# Shaping a minibinder against a Saprospira transglutaminase-like enzyme

Target sequence: MQELAPYLASSYFIESDHPDIQEFAKKVSAQAKTPAEKVQALYYAVRDGWRYYPYHLRLKKEALRASYILQKDYGYCVEKSVLFASCLRAIGLPARLGFANVRNHLATKKVEEYLRTDLMVFHAYTEVFLHHRWIKLTPVFNKTLCEHLNVAPLDFNGQDEAIFQESDKSGQPFMSYEKEYGHFADLPLALFVRELRHYYPHIFEQRIQRKDIIVDF

Starting binder sequence: DFDDLEDLLDDVEEKIISFFFKNDIDDFDLILEFRSALLKGDSPRLRKILKVLKKKFKNPEDFEELKDAIVEVGEEYLDEEDFEKFKKIIYSQ

Co-folded model of the target and the binder:
Amino acid sequence: MQELAPYLASSYFIESDHPDIQEFAKKVSAQAKTPAEKVQALYYAVRDGWRYYPYHLRLKKEALRASYILQKDYGYCVEKSVLFASCLRAIGLPARLGFANVRNHLATKKVEEYLRTDLMVFHAYTEVFLHHRWIKLTPVFNKTLCEHLNVAPLDFNGQDEAIFQESDKSGQPFMSYEKEYGHFADLPLALFVRELRHYYPHIFEQRIQRKDIIVDF
Amino acid sequence: DFDDLEDLLDDVEEKIISFFFKNDIDDFDLILEFRSALLKGDSPRLRKILKVLKKKFKNPEDFEELKDAIVEVGEEYLDEEDFEKFKKIIYSQ
Repeated sequence: MQELAPYLASSYFIESDHPDIQEFAKKVSAQAKTPAEKVQALYYAVRDGWRYYPYHLRLKKEALRASYILQKDYGYCVEKSVLFASCLRAIGLPARLGFANVRNHLATKKVEEYLRTDLMVFHAYTEVFLHHRWIKLTPVFNKTLCEHLNVAPLDFNGQDEAIFQESDKSGQPFMSYEKEYGHFADLPLALFVRELRHYYPHIFEQRIQRKDIIVDF
Repeated sequence: DFDDLEDLLDDVEEKIISFFFKNDIDDFDLILEFRSALLKGDSPRLRKILKVLKKKFKNPEDFEELKDAIVEVGEEYLDEEDFEKFKKIIYSQ
């Protein structure tokens, strides 16, 4: 017997009891008749309502709460997965976060220059309990980004997992899944920050060494 | 202090990101350059970037709204002396 209660509860980051999250999730899923259709509606609303933008990761914990993310119109994979999981729990569906390190073969030069690697550390997805199993869903790369990259957007048909495959339709490398962190009822912020510091130290060095800088206009 | 400066930079950057997406501007390097110039208090570089941004916005009203939003963030975080200098730079274009 699967223990689902931790994945139905509101938590600090997965703010499923927040009034704005409740209102959004219920409005988006209002016309859907089945749980699978409700998940589809929320999947596409999050995938395409928040443009993927990986160059501004704010690690202040208040900025990673679902209600904060809801007020933006862009987000990073962690932010979009937190929002999606919060919406799923808001409509009574068990949801949890999953993370992996993923090598991105989509040749996004600007992301690689920012991170100084093609390794996306702590790439996030959401699992929803549907059809008596956990299904992995990744409502992260919005449709317009996929069109720019000349790749098919990742769809959810209500049944099958929506995760990036290791090869594209032509057999070329797409995503290589390396380290898997497992699943979590809430965002493991300390682990997330630790992994980012380990793999992207240059981003954190800039923040740490600014204590003597004075704003001088 | 340092946390206030980082919050200023983050809040300003978030405004710029939102207006870029609203106006279909994809030159994201300009956002990072603006953040860097703001961090260093590099007024000539900030003015130069603002001049480039003005040309990128097809809707001049949206560029004015962006400048207003940035100034509002500055007012929250900066003391009166620094804020008046900041405001003059942001509205220079």

The target is a transglutaminase-like enzyme from Saprospira, possibly a single domain of it, and the binder is a helical protein of 93 residues. In the starting complex, binder helix 1 lies against an aromatic, partly basic target surface that includes Y53, H56, R58 and Y74. Binder helices 2, 3 and 5 gather around F217, the last residue of the target's C-terminal tail.

All structures and binding outcomes here are computed predictions, not measurements. Each variant is compared with the parent, meaning the best design so far.

## Helix 1 and its surroundings

With D11→Y, predicted binding goes down. In the parent, D11 on binder helix 1 forms a salt bridge with target R58. The tyrosine rests against target Y68 instead, while binder D7 loses its own bridge to R58, and binder E13 and E14 lose their hydrogen bonds to target H56. The aromatic contact seems a poor exchange for polar partners around the arginine, and the parent is kept.

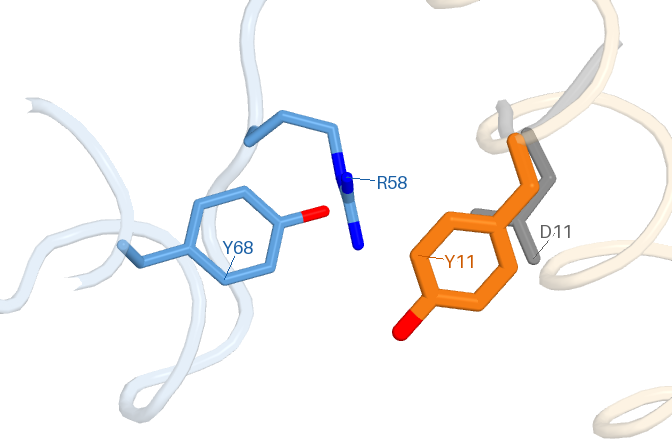
Binder D11→Y beside target R58 and Y68, with the old side chain gray, the new one orange and target residues blue. Each close-up shows one of several predicted models, with close polar atoms joined by dashes; the description keeps to bonds found in a majority of the models.

Under the F2→L + L9→M + I25→V + D82→Q variant, interaction with the target is predicted to be disfavoured. On binder helix 1, L2 meets target K211 as the phenylalanine does, and M9 grazes target V215. Binder loop residue 25 has no lasting contact in either form, and Q82 on helix 5 only brushes target V215 and F217. These small differences do not explain the decline, and the variant is dropped.

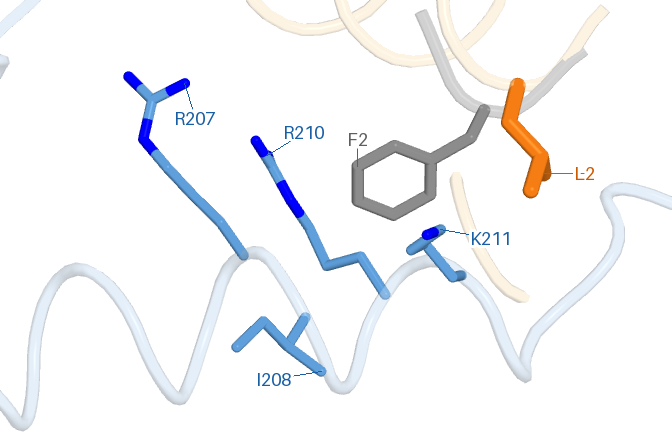
Binder F2→L with target R207, I208, R210 and K211.

For F21→L + R35→Q, modelled binding probably deteriorates. Binder F21, on helix 1, lies against target R51, Y53 and Y74 and makes a backbone hydrogen bond with R51, while R35 on binder helix 2 sits near the like charge of target R210. The variant cannot be placed reliably on the target. Losing the aromatic ring may outweigh any relief of repulsion, but the effects cannot be separated. The parent stays.

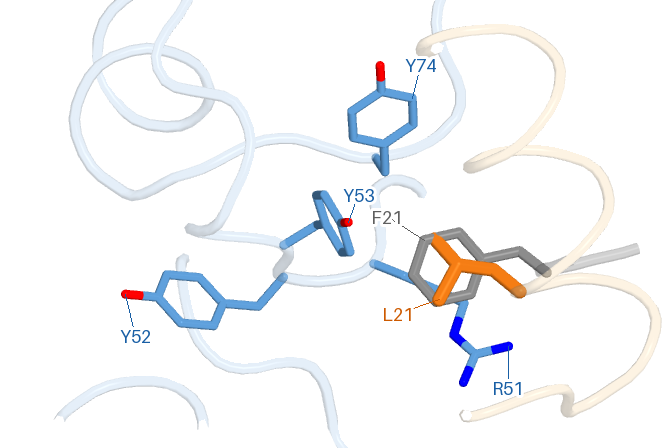
Binder F21→L with target R51, Y52, Y53 and Y74.

## Helix 2 and the acidic face of helix 1

Provided L32→F is present, the binder's hold on the target is expected to tighten. The leucine on binder helix 2 hardly reaches target Y55, whereas the phenylalanine settles against it. The gain belongs to this change alone, plausibly because a larger, flat side chain spans the gap and offers the tyrosine an aromatic partner. This variant becomes the parent.

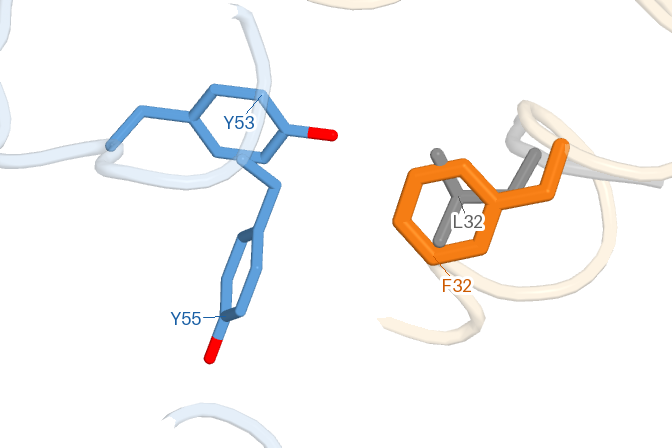
Binder L32→F beside target Y53 and Y55.

With E6→F + E14→V + L38→F + I89→W, predicted binding falls sharply. In the parent, binder E14 hydrogen-bonds to target H56 and Y68, pairs with R58 and lies against Y74. Binder L38 on helix 2 and I89 on helix 5 both contact target F217, while binder E6 just reaches target R207.

No dependable bound arrangement emerges for the variant. Valine cannot supply the glutamate's polar interactions, and larger rings may crowd target F217, so there are several possible causes. None of the changes is kept.

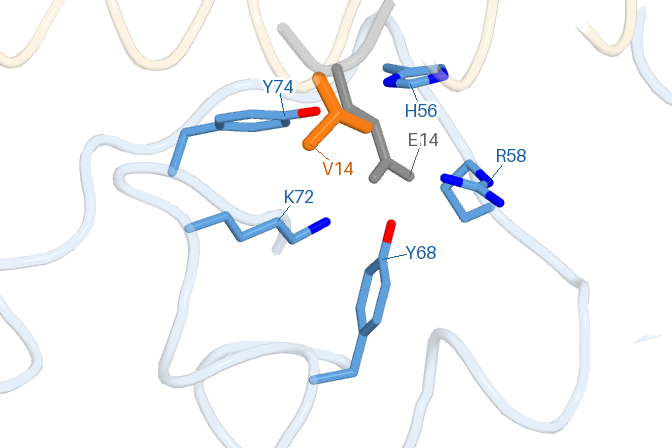
Binder E14→V with target H56, R58, Y68, K72 and Y74.

Under L9→M + D11→N, the computed interaction is essentially unaffected. Binder position 9 has no lasting target contact before or after, and binder N11 replaces the salt bridge to target R58 with a hydrogen bond. Target H56 gains a hydrogen bond from binder D10 and loses those from E13 and E14. Set beside the tyrosine result, this suggests that position 11 can do without its charge if a small polar group still engages the arginine. The parent is retained.

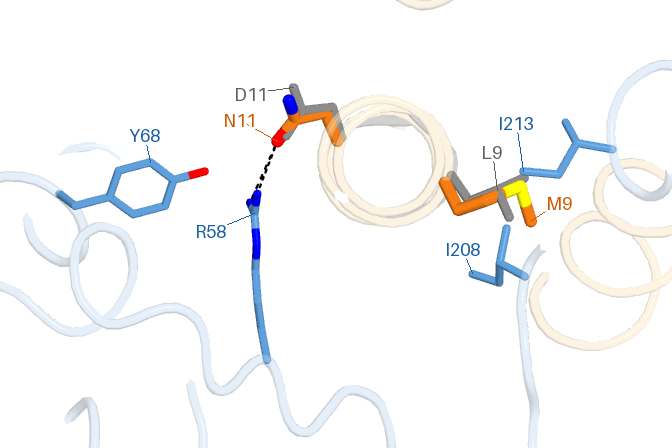
Binder D11→N + L9→M with target R58, Y68, I208 and I213.

For E13→Y + E14→Y + F28→I + L38→Y, binding is predicted to deteriorate greatly. The variant removes the binder glutamates that hydrogen-bond to target H56, along with the E14 bridge to target R58. On helix 2 it replaces F28, which contacts target Y53 and Y55, and L38, which contacts target F217.

Its placement is too uncertain to assign new contacts, and it is discarded. Both severe losses so far alter binder E14 and L38, which casts suspicion on those changes without isolating either.

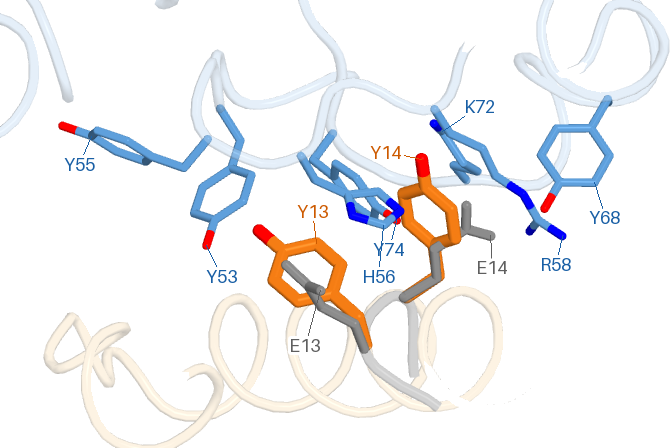
Binder E14→Y + E13→Y, overlaid on the parent's pose, with target residues including H56, R58, Y68 and Y74.

With F2→V + F28→P + S36→E + L39→A in place, the modelled hold tightens. Binder P28 keeps the phenylalanine's contact with target Y55 but exchanges target Y53 for K110. Binder V2 gives up the parent's contacts with target I208, Q209 and R210. On helix 2, A39 only skims target D212 where the leucine rests on I208, and position 36 has no persistent contact in either form.

Smaller side chains may let the target's tail settle differently, although no single change can be credited. All four pass into the new parent.

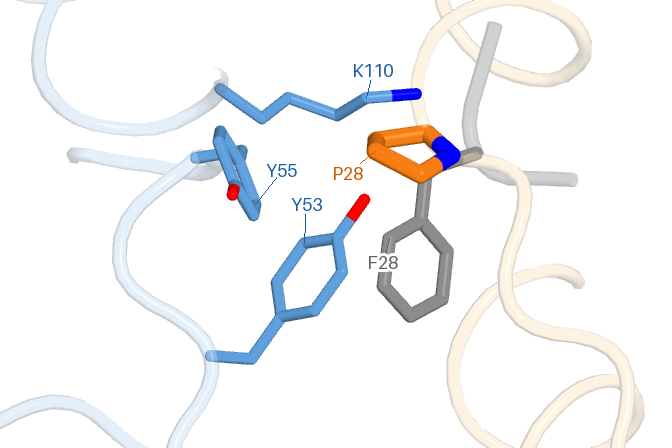
Binder F28→P with target Y53, Y55 and K110.

## Along the target's C-terminal tail

With L5→R + I17→A, predicted binding drops steeply. Both changes lie on binder helix 1. R5 still touches target I213, but brings a charge to a nonpolar contact. A17 retains the isoleucine's contacts with target Y53 and Y74 but no longer reaches H56, which also loses its hydrogen bond from binder E14. Either the misplaced charge or the reduced packing could be responsible. A new contact between binder L9 and target I213 does not compensate, and the parent stands.

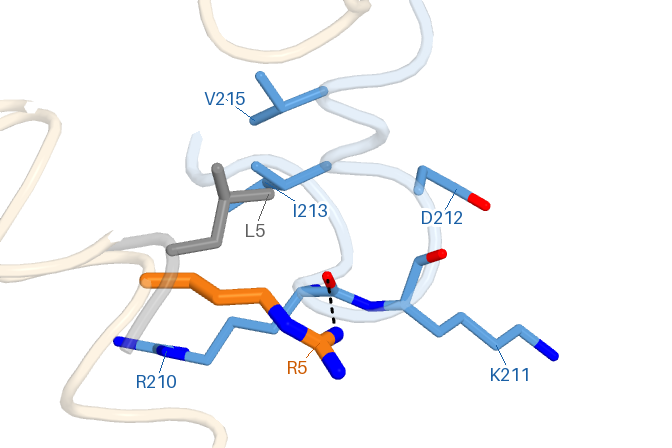
Binder L5→R with target R210, K211, D212, I213 and V215.

Under V2→L + D82→N, interaction with the target is expected to be favoured. Binder L2 reaches target R210 and I213, where valine has no stable contact. On helix 5, an aspartate that merely grazes target F217 becomes an asparagine hydrogen-bonded to the backbone of V215 and F217. Binder L5, E6 and L9 also gain contacts with target V215, R210 and I213, respectively.

Both changes could help: leucine has more reach than valine, and an amide can donate hydrogen bonds to backbone oxygens, which a carboxylate cannot. The pair is carried forward.

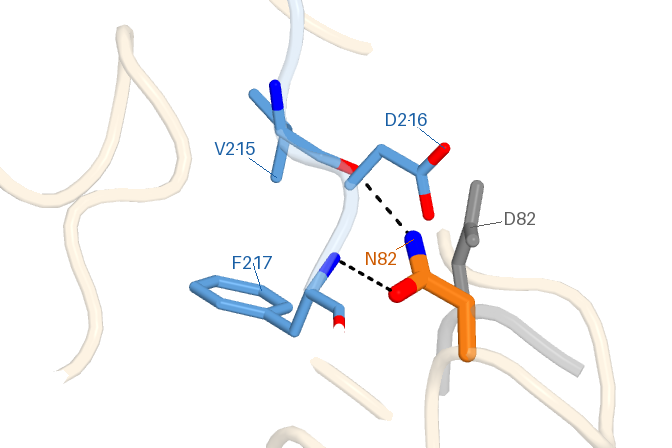
Binder D82→N beside target V215, D216 and F217.

For I31→V + S43→K, computed binding probably weakens. Position 31 on binder helix 2 only brushes target Y53 in either form. On helix 3, K43 turns the serine's faint contact with target F217 into close packing and a hydrogen bond to its backbone. However, binder E6 and L9 lose their packing against target R210 and I213, and binder A39 loses a backbone hydrogen bond with target V215. The local gain appears to cost contacts along the rest of the tail, and the parent is kept.

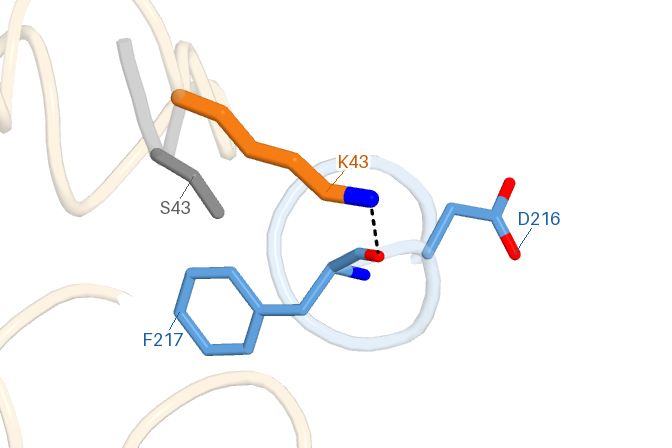
Binder S43→K beside target D216 and F217.

When E6→L + N59→D is present, the predicted hold stays about the same. Binder L6 keeps the glutamate's contact with target I213 but gives up its packing and salt bridge with R210. Binder loop residue 59 makes no sustained contact either way. Binder N82 now lies against target F217 but loses its hydrogen bond to V215. Gains and losses may cancel, and the variant is not adopted.

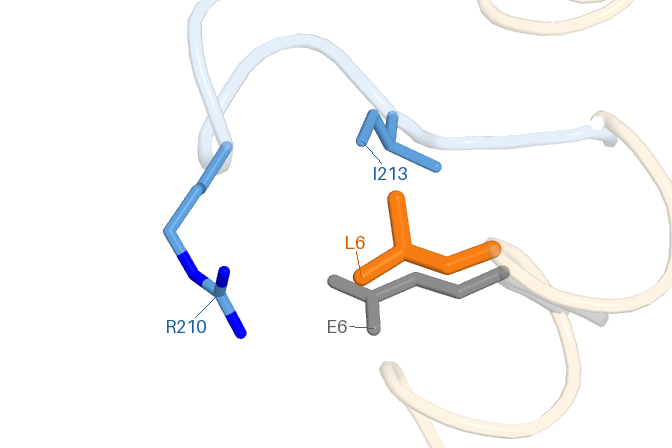
Binder E6→L beside target R210 and I213.

With D1→N + E6→L, predicted binding goes up. Binder L6 again contacts target I213 and releases R210, while residue 1, at the binder's N terminus, has no lasting contact before or after. This time binder E36 forms a salt bridge with target R210, and binder E13 with target R207, although binder K40 comes near the like charge of R210.

The leucine is common to this variant and the previous one, so the accompanying change seems to matter, perhaps through the binder's charge distribution. Both changes enter the parent.

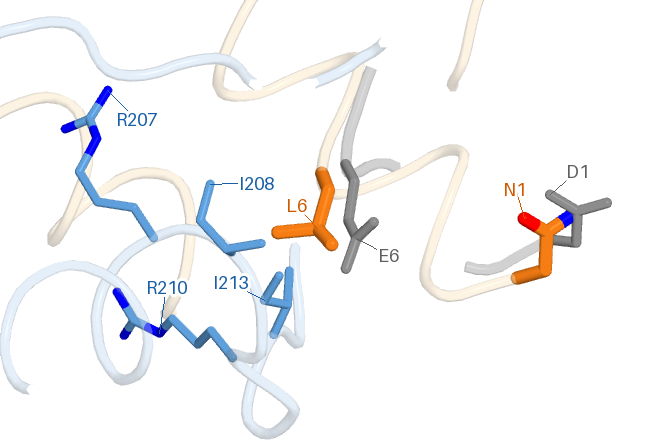
Binder E6→L + D1→N with target R207, I208, R210 and I213.

Under D26→P + K85→Q, the modelled interaction is disfavoured. Binder loop residue 26 loses a marginal contact with target H148. On helix 5, Q85 scarcely reaches target F217, against which the lysine lies closely. Also lost are binder E14's packing with target Y68, E36's bridge to target R210 and N82's hydrogen bond to target V215. Lysine's long hydrocarbon stem may help cover the terminal ring, though proline could also disturb the loop. Neither change is kept.

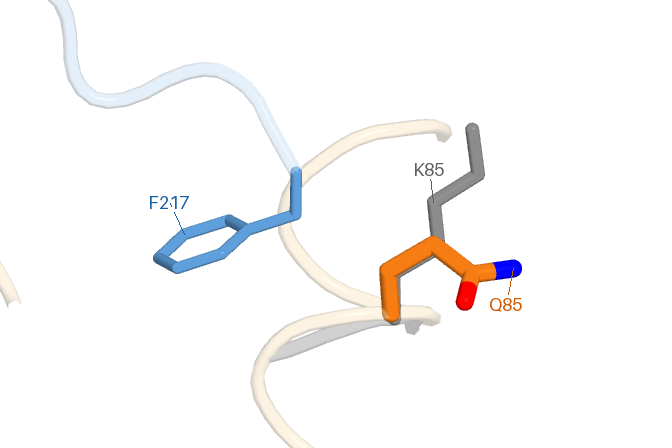
Binder K85→Q beside target F217.

For L6→Q + A39→V, binding is expected to deteriorate severely. In the parent, binder A39 makes backbone-to-backbone hydrogen bonds with target I214 and V215, whereas valine only grazes D212 and I214. Binder Q6 leaves target I213 and just reaches R207. Binder L9, E13 and E14 also lose interactions with target I213, R207 and Y74, respectively.

A branched side chain at 39 may hold the backbones apart, and glutamine is a less suitable partner for isoleucine. Their shares of the loss are unresolved, and the parent remains.

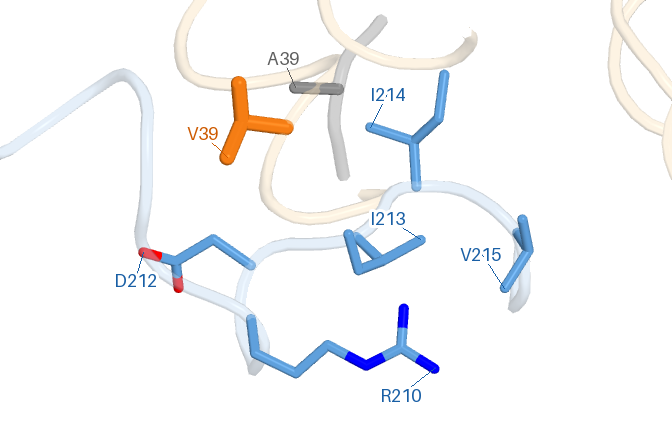
Binder A39→V with target R210, D212, I213, I214 and V215.

Provided L6→G is present, the binder's hold is predicted to loosen. Glycine replaces the leucine's packing against target I213 with only glancing contacts to R210 and I213. Binder L2 also loses target I213, binder E36 loses its bridge to target R210, and binder N82 trades its hydrogen bond to target V215 for packing against F217. This lone change suggests that the leucine helps position the tail, though glycine may also destabilise helix 1. The parent is retained.

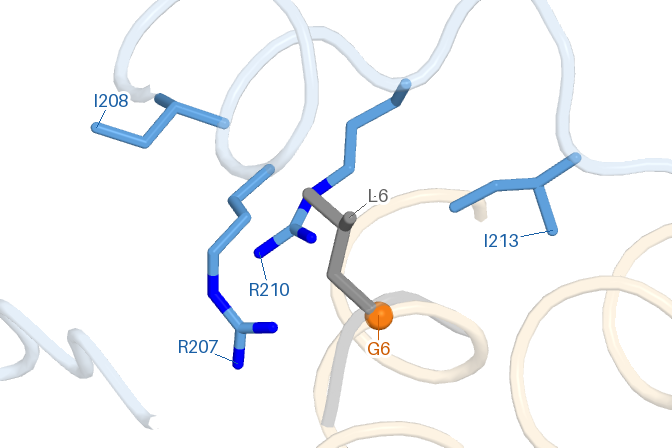
Binder L6→G with target R207, I208, R210 and I213.

## The whole interface

The best design carries D1→N + F2→L + E6→L + F28→P + L32→F + S36→E + L39→A + D82→N. Its interface is modelled with confidence, and its predicted binding is far better than that of the starting design.

Final binder sequence: NLDDLLDLLDDVEEKIISFFFKNDIDDPDLIFEFREALAKGDSPRLRKILKVLKKKFKNPEDFEELKDAIVEVGEEYLDEENFEKFKKIIYSQ

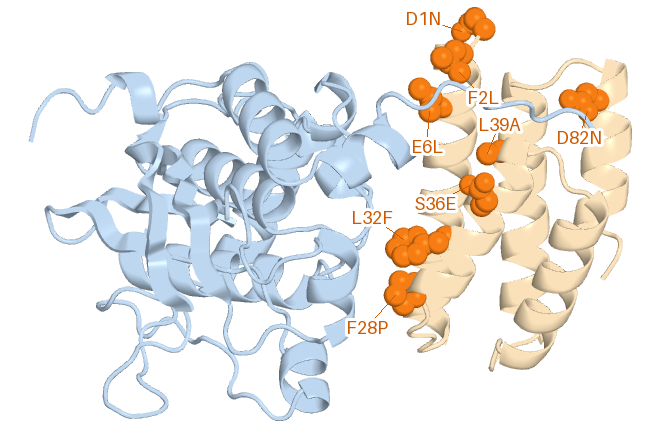
The final complex, with the target pale blue, the binder pale orange and side chains that differ from the start as orange spheres.

On the target's aromatic, basic surface, the predictions favour an acidic face on binder helix 1. Binder D7, D10, D11 and E14 pair with target R58, and E13 engages target H56 and R207, with asparagine apparently tolerated at binder position 11. Binder I17 and F21 supply nonpolar bulk against target Y53 and Y74. Phenylalanine at binder position 32, facing target Y55 and Y114, is the only improvement traced to a single change.

Along the tail, the predictions favour leucines at binder positions 2, 5, 6 and 9 around target I213, a small residue at 39 where the backbones pair, and asparagine at 82 to bond with the target backbone. Binder L38, L46, K85, F86 and I89 provide the nonpolar surface around target F217.

The predictions argue against tyrosine at binder position 11 and glycine at 6. With less certainty, because the changes come in groups, they also discourage replacing binder E14, shrinking I17 or F21, placing a charge at 5, shortening K85, or adding bulk at 38, 39, 43 or 89.